# Editing an antibody against high-potential iron-sulfur protein

Target, high-potential iron-sulfur protein from Pseudomonadota (residues unprefixed): MVSRRNFVKLAAVSASVPLLGQVSLSASAAEKVPADDPAALSLKYVEVASDATRTDKGGVAGADQICGNCRFYADSDTPDWGGCVLFQNRLVAKGGWCVGWVPAT

Starting antibody Fv (heavy H:, light L:, each numbered sequentially): VH: EVQLVQSGAEVKKPGESLKISCKASGYDLDELWLGWVRQMPGKGLEWMGIIELVDGSARYSPSFQGQVTISADKSISTAYLQWSSLKASDTAMYYCARFDFGRVGFDYWGQGTLVTVSS VL: DIQMTQSPSSLSASVGDRVTITCQASQDIRDFLNWYQQKPGKAPKLLIYDASKLQTGVPSRFSGSGSGTDFTLTISSLQPEDIATYYCQQMYDGPRYTFGQGTKVEIK

The predicted pose of the binder on its target:
């Protein structure tokens, strides 16, 4: 159990972790997925779904597939952006898409 | 048909290096993520880490960070698990498994590679 | 990491018995939970994904339920070929896809 005082001492040693009350980085101030993120490049993530070639999948026409109707998507407090499980719950555009798309069902 | 074929069993001494492989076939390389799982004799499954083969990005369980290296050669659809200096406690079965985005899980598994490290 | 705790650690049951295995996550993982079967000497095999969906080729006597933190795998009528160790795995906190410790099922 790490106190605020211990965090400050550890931060003098640690370069970049703003941690800790809870020592977990689990996801409070979610940031948008950057365009150069390795996972985003790998999954061919686009912020505008029509920029991608999308094939029919899971009973949903490719043209209808967006992050907003993806299984991995959850609405956030940021309008038109939501958390995506494939990107460690960082924010993706609701109208975006990636090759990991699966219908919310 | 999707297959994951792992390299053969290894008998090693402490301090030796080792690199084992997992080759994927029957597969769309643009979406190939392979995970590694350790199972020590008589014990449960332990998640080690995952790699995306196309860009070579590896991410590790905290327990394995700095203990092993996960790498890939996308030209031959192969992921690797590597030790610079084996310990007796590295004796285990090592599985690779494919991440399936549709099912969100590891749907295909390699046959396993038994690594025995003893004096 | 998200801790996954299975209960029981082992059990023995008769052929035809209903078997229930539970898995508890240390935080809400929605329904991002899978179940695997590992028969002695074999690689693990995916049984259940998305907490409750049956993988292709898995007998209908297997079912999964739950969401959030509490999950259950049920075998409605245990068969001799179901001797295995069963593992849950959370798929929520990728890339750290942690397993439960396993539940060994034997026939008495």
């Amino acid at each position: 159990m790490v106190s605020r005082r211990n965090f400050v001492k550890l931060a003098a040693v640690s370069a970049s972790v703003p941690l800790l009350g809870q020592v977990s980085l689990s996801a409070s101030a979610a940031e948008k997925v950057p365009a150069d993120d390795p996972a985003a490049l790998s999954l061919k993530y686009v912020e505008v779904a029509s920029d991608a070639t999308r094939t029919d999948k899971g009973g949903v026409a490719g043209a209808d597939q967006i992050c907003g109707n993806c299984r991995f998507y959850a609405d956030s407090d940021t309008p038109d952006w939501g958390g995506c499980v494939l990107f460690q719950n960082r924010l993706v555009a609701k109208g975006g898409w990636c090759v990991g798309w699966v219908p919310a069902t | 048909e999707v297959q994951l074929v792992q390299s053969g069993a290894e008998v090693k001494k402490p301090g030796e290096s080792l690199k084992i492989s997992c080759k994927a076939s029957g597969y769309d390389l643009d979406e190939l993520w392979l995970g590694w799982v350790r199972q020590m004799p008589g014990k449960g499954l332990e998640w080690m880490g995952i790699i995306e083969l196309v860009d070579g990005s590896a991410r590790y369980s905290p327990s394995f960070q700095g203990q092993v290296t996960i790498s890939a050669d996308k030209s031959i659809s192969t992921a690797y698990l590597q030790w610079s200096s084996l310990k007796a406690s590295d004796t285990a079965m090592y599985y690779c498994a494919r991440f399936d985005f549709g099912r969100v899980g590891f749907d295909y598994w390699g046959q396993g590679t038994l690594v025995t490290v003893s004096s | 990491d998200i801790q996954m705790t299975q209960s029981p650690s082992s059990l023995s049951a008769s052929v035809g018995d209903r078997v229930t295995i539970t898995c508890q996550a240390s935080q809400d993982i929605r329904d991002f939970l899978n179940w695997y079967q590992q028969k002695p000497g074999k690689a693990p095999k995916l049984l259940i994904y998305d907490a409750s969906k049956l993988q292709t080729g898995v007998p209908s006597r297997f079912s999964g339920s739950g969401s959030g933190t509490d999950f259950t795998l049920t075998i409605s009528s245990l068969q001799p070929e179901d001797i295995a160790t069963y593992y849950c795995q959370q798929m929520y906190d990728g890339p750290r896809y942690t397993f439960g410790q396993g539940t060994k099922v034997e026939i008495k």

All structures and binding changes here are computed predictions, not measurements.

## Design 1: L:F32Y + L:G94F

L:F32 packs against R71, F72 and V85, while L:G94 grazes Q88. What does enlarging both do?

Prediction: The design comes out behind. It has no reliable pose, and the two edits cannot be judged separately.

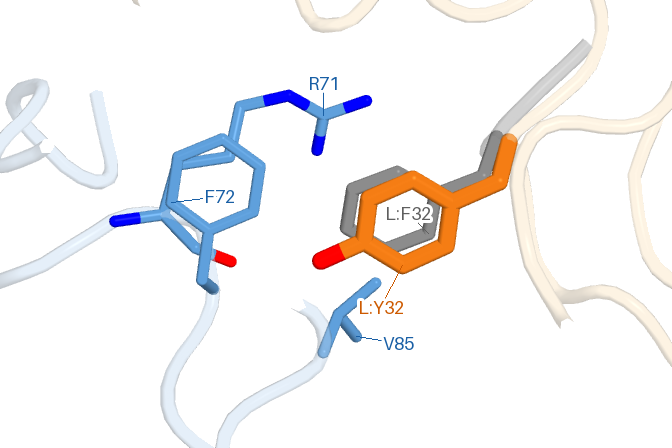
L:F32Y overlaid on the parent's pose near R71, F72 and V85 (old side chain gray, new orange, target blue). Each close-up shows one of several predicted models, with close polar atoms joined by dashes; only those that persist from model to model count as bonds in the text.

## Design 2: L:R30V + L:P95V

L:R30 hydrogen-bonds to R71's backbone, despite their like charges, and L:P95 rests against Q88. How do valines fare?

Prediction: Binding is much weaker, and the pose is uncertain. Valine's side chain cannot hydrogen-bond, though either edit could be responsible.

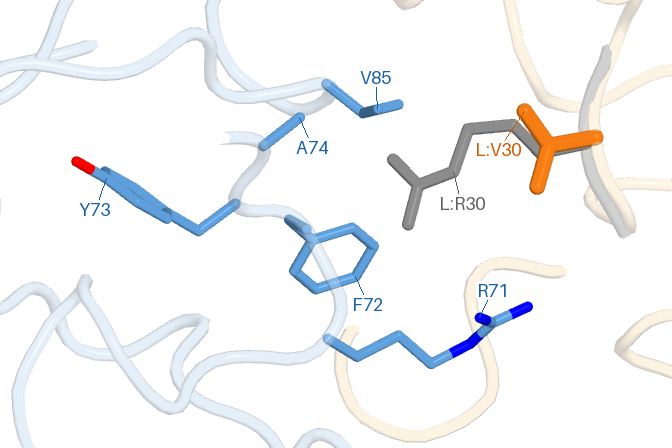
L:R30V overlaid on the parent's pose near R71, F72 and V85.

## Design 3: L:F32Y

What happens when the ring against R71, F72 and V85 gains a hydroxyl, with nothing else changed?

Prediction: This is highly damaging. No dependable pose emerges, but the site may lack room for the added group.

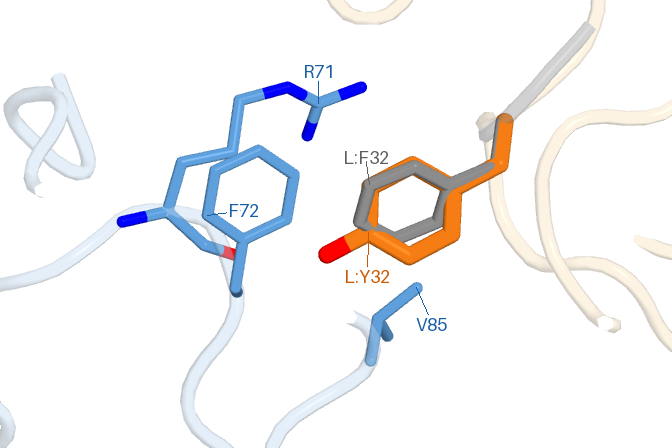
L:F32Y overlaid on the parent's pose beside R71, F72 and V85.

## Design 4: H:R59L + L:D50R

H:R59 lies near the similarly charged R90, and L:D50 packs and forms a salt bridge with R71. What follows from removing one charge and reversing the other?

Prediction: The pair diminishes binding and leaves the pose unclear. Placing a positive charge opposite R71 plausibly outweighs any relief near R90.

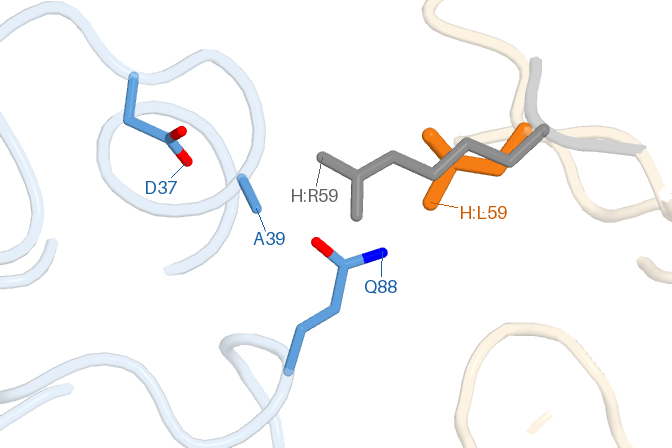
H:R59L overlaid on the parent's pose near D37, A39 and Q88.

## Design 5: L:R30Q + L:D50N

Both original residues engage R71, through a backbone hydrogen bond and a salt bridge respectively. How do neutral amides compare?

Prediction: They come out far behind, without a trustworthy pose. Asparagine cannot keep the salt bridge, but L:R30Q may share the blame.

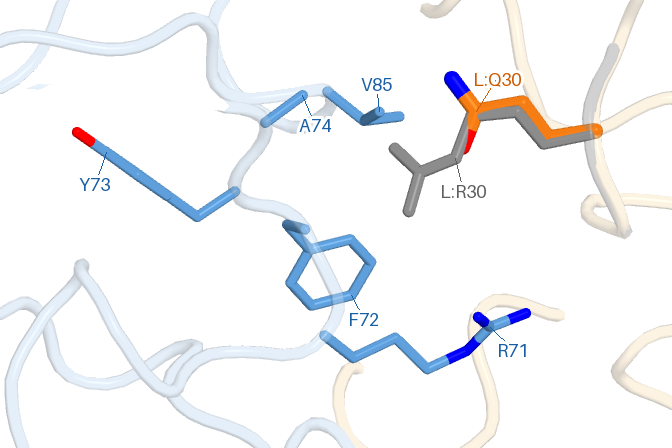
L:R30Q overlaid on the parent's pose near R71, F72 and V85.

## Design 6: H:D30S + H:V104A

H:D30 packs and forms a salt bridge with K44, and H:V104 leans on F72. What do smaller residues bring?

Prediction: Binding is stronger, and this becomes the parent. H:S30 makes no lasting contact, H:A104 still meets F72, and H:F101 now reaches F72 too. Alanine may make room for that ring, although neither edit is tested alone.

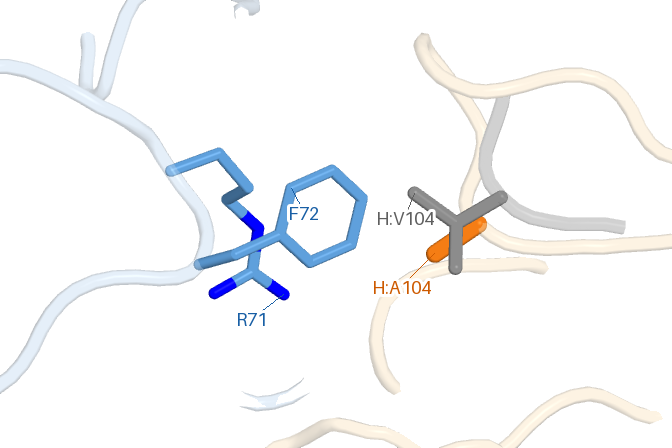
H:V104A beside R71 and F72.

## Design 7: L:D93N

L:D93, in CDR-L3, only brushes Q88. Does its charge matter?

Prediction: The edit is tolerated, with essentially no change, and is not kept. L:N93 has no stable contact, while L:Y92 gains a backbone hydrogen bond with N89. This peripheral charge seems dispensable.

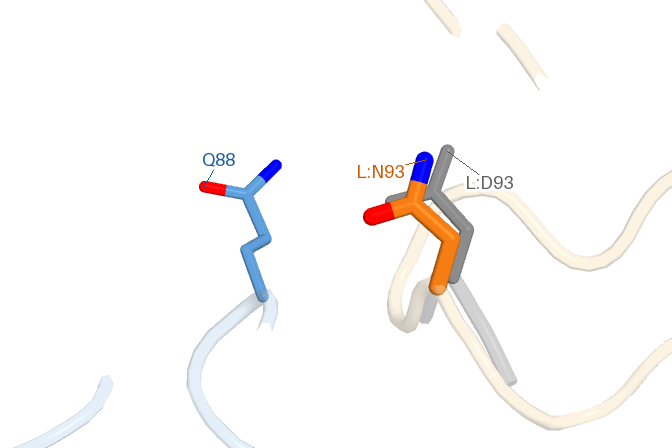
L:D93N near Q88.

## Design 8: H:V54P + L:Q55E

Neither H:V54 in CDR-H2 nor L:Q55 in CDR-L2 consistently touches the target. What does changing them do?

Prediction: The pair boosts binding and is carried forward. H:P54 skims S42, and L:E55 stays out of contact. Elsewhere, H:W33 and H:F99 gain packing on L86, and L:Y92 gains a backbone hydrogen bond with N89. The benefit looks indirect, perhaps through proline stiffening its loop.

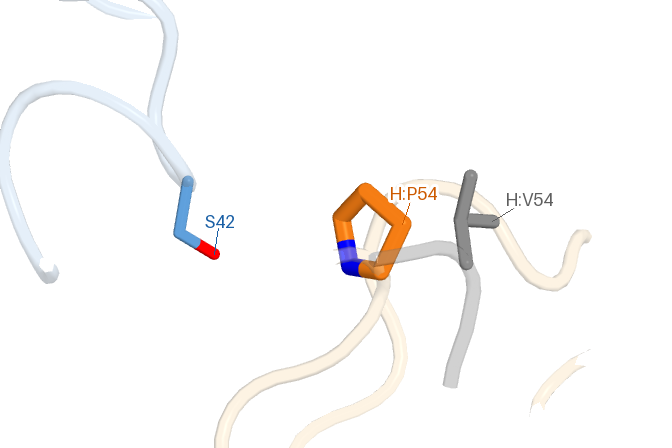
H:V54P beside S42.

## Design 9: H:R59D + L:D31E

H:R59 sits near R90, and L:D31 forms a salt bridge with R71. What comes of reversing the first charge and extending the second?

Prediction: The design binds much more weakly. Neither new residue holds a contact, although H:E52 gains a hydrogen bond to S42. The R71 bridge may need aspartate's shorter reach, but the charge reversal could also contribute.

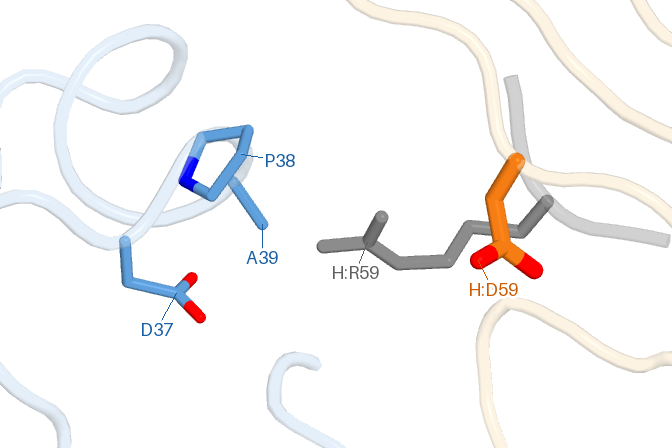
H:R59D near D37, P38 and A39.

## Design 10: L:F32W

How does a larger aromatic compare with phenylalanine against R71, F72 and V85?

Prediction: Tryptophan comes out far behind, with no convincing pose. Like tyrosine, it may overfill a snug site.

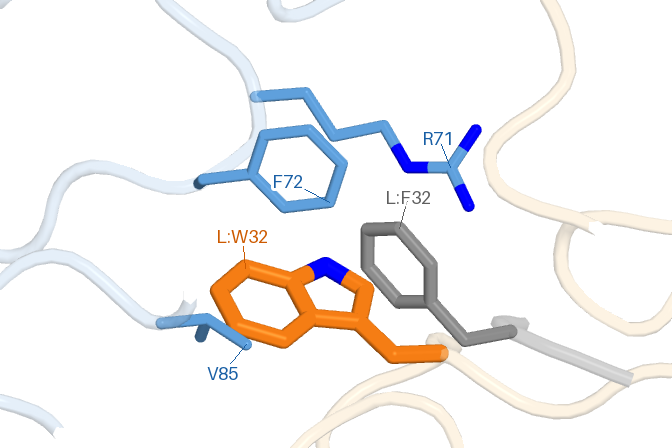
L:F32W with R71, F72 and V85.

## Design 11: L:F32L + L:Y92N

L:F32 covers R71, F72 and V85. L:Y92 packs on V85 and N89 and makes a backbone hydrogen bond with N89. What if both rings go?

Prediction: Binding is far weaker. L:L32 merely grazes V85, and L:N92 keeps only the hydrogen bond. The pose shifts, bringing H:E52 near D37 and L:K53 near R71, both like-charge pairs. The smaller side chains probably leave the surface around V85 poorly covered.

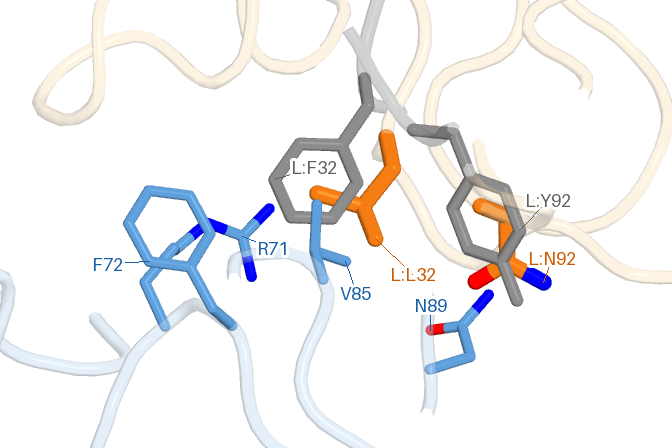
L:F32L + L:Y92N with R71, F72, V85 and N89.

## Design 12: L:R30L

In the current parent, L:R30 is simply a positive charge near R71. How does leucine do there?

Prediction: The swap greatly diminishes binding, and no reliable pose results. The parent's contacts do not explain this, though arginine's earlier bond to R71's backbone hints at a role.

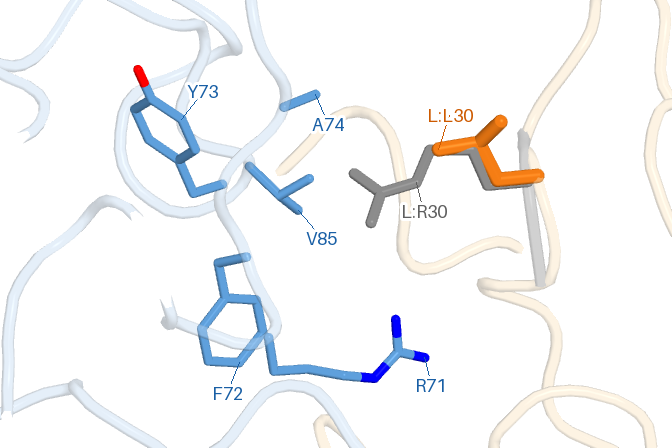
L:R30L overlaid on the parent's pose near R71, F72 and V85.

## Design 13: H:F101M

H:F101, in CDR-H3, spans L43, F72, L86 and G100. What does a flexible hydrophobic chain do instead?

Prediction: The design binds more weakly. H:M101 keeps L43 and G100 but loses F72 and L86, and H:W33 also leaves L86. A broad ring apparently bridges this patch better.

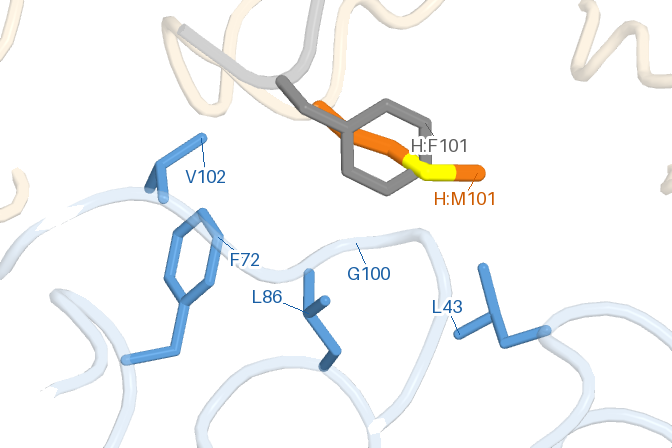
H:F101M among L43, F72, L86, G100 and V102.

## Design 14: L:P95F

L:P95 rests against Q88. What happens with an aromatic ring at this CDR-L3 position?

Prediction: The edit is advantageous and gives the new parent. L:F95 packs on L86, likely a better hydrophobic partner than polar Q88. The pose shifts: H:E52 and H:R59 hydrogen-bond to S42, and H:R59 meets A39. These gains seem to outweigh H:W33 and H:F99 leaving L86, and H:E31 leaving V99.

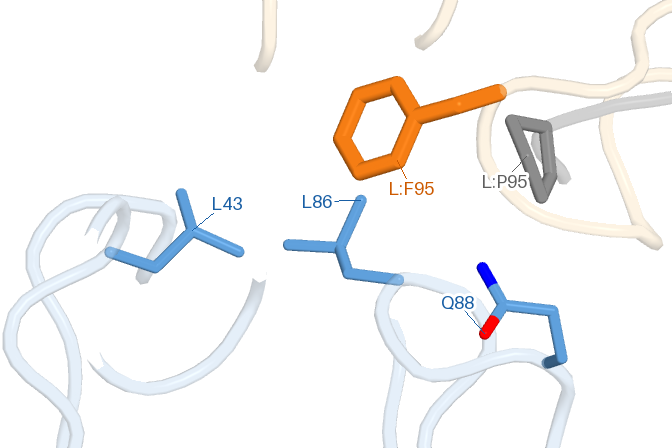
L:P95F near L43, L86 and Q88.

## Design 15: L:Q27I + L:D31Q

L:Q27 has no regular target contact, while L:D31 pairs with R71. How do these CDR-L1 edits fare?

Prediction: They come out far behind. Neither new residue engages the target steadily, and the pose moves. H:G102 gains a backbone hydrogen bond with R71, while L:Y92 loses its bond with N89. As in design 9, the missing salt bridge is the likeliest cause.

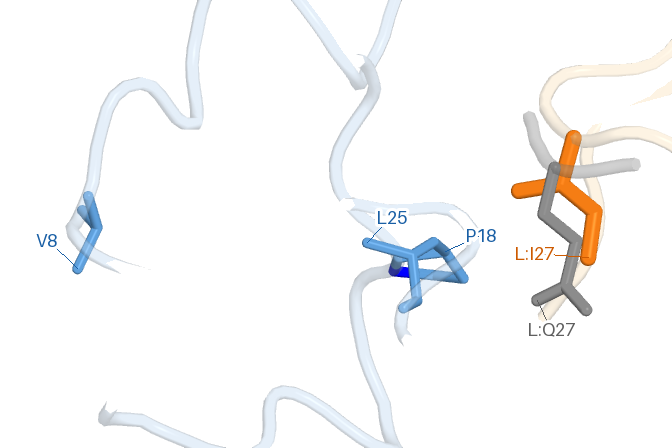
L:Q27I with V8, P18 and L25.

## Design 16: L:G94M

L:G94 now makes backbone hydrogen bonds with V85 and Q88. What does adding a side chain do?

Prediction: Binding is much weaker. L:M94 packs on F72, V85 and L86 and keeps the Q88 bond, but loses the backbone bond to V85. L:F95 also leaves L86, and L:Y92 loses its N89 bond. Glycine probably lets the loop approach closely.

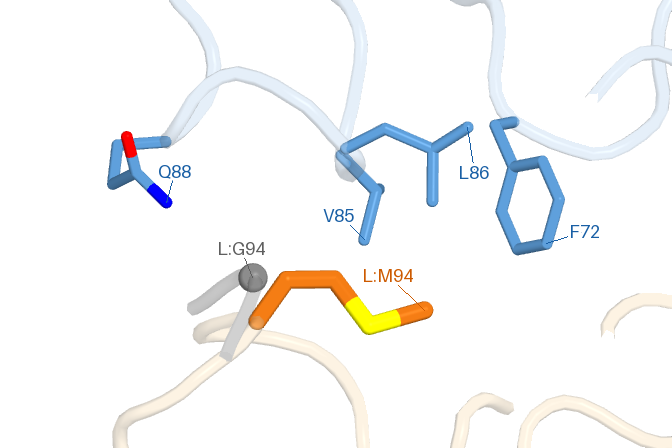
L:G94M against F72, V85, L86 and Q88.

## The resulting antibody

Design 14 is the best overall, carrying H:D30S + H:V54P + H:V104A + L:Q55E + L:P95F. It is predicted to bind far more tightly than the start, with a confidently modelled interface.

Final sequence: VH: EVQLVQSGAEVKKPGESLKISCKASGYDLSELWLGWVRQMPGKGLEWMGIIELPDGSARYSPSFQGQVTISADKSISTAYLQWSSLKASDTAMYYCARFDFGRAGFDYWGQGTLVTVSS VL: DIQMTQSPSSLSASVGDRVTITCQASQDIRDFLNWYQQKPGKAPKLLIYDASKLETGVPSRFSGSGSGTDFTLTISSLQPEDIATYYCQQMYDGFRYTFGQGTKVEIK

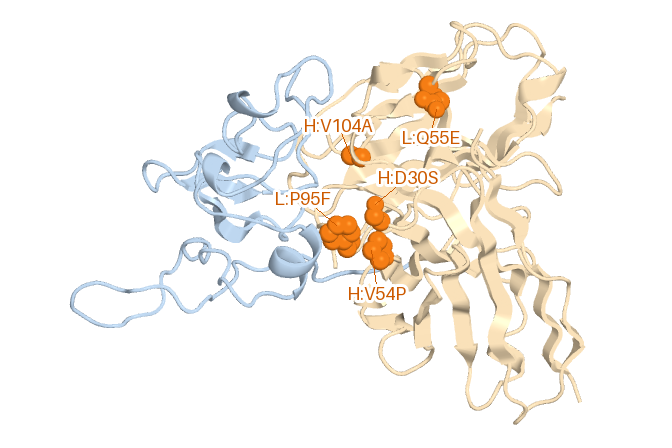
The final complex, target pale blue and binder pale orange, with changed side chains as orange spheres.

## What this target wants

The predictions favor aromatic rings across L43, F72, V85 and L86: phenylalanine at H:101, L:32 and L:95, supported by H:W33 and L:Y92. Small residues suit the neighboring positions, namely glycine at L:94 and probably alanine at H:104.

Around this core, they favor aspartates at L:31 and L:50 facing R71, though edits there always come paired with others. L:R30 is worth keeping despite its charge. In the final model, H:E52, H:D55 and H:R59 hydrogen-bond to S42, while L:Y92 and L:G94 bond to N89, V85 and Q88.

The predictions argue against resizing L:F32, trading H:F101 for a flexible chain, adding bulk at L:G94 or breaking the R71 salt bridges. The K44 bridge and the charge at L:93 appear expendable.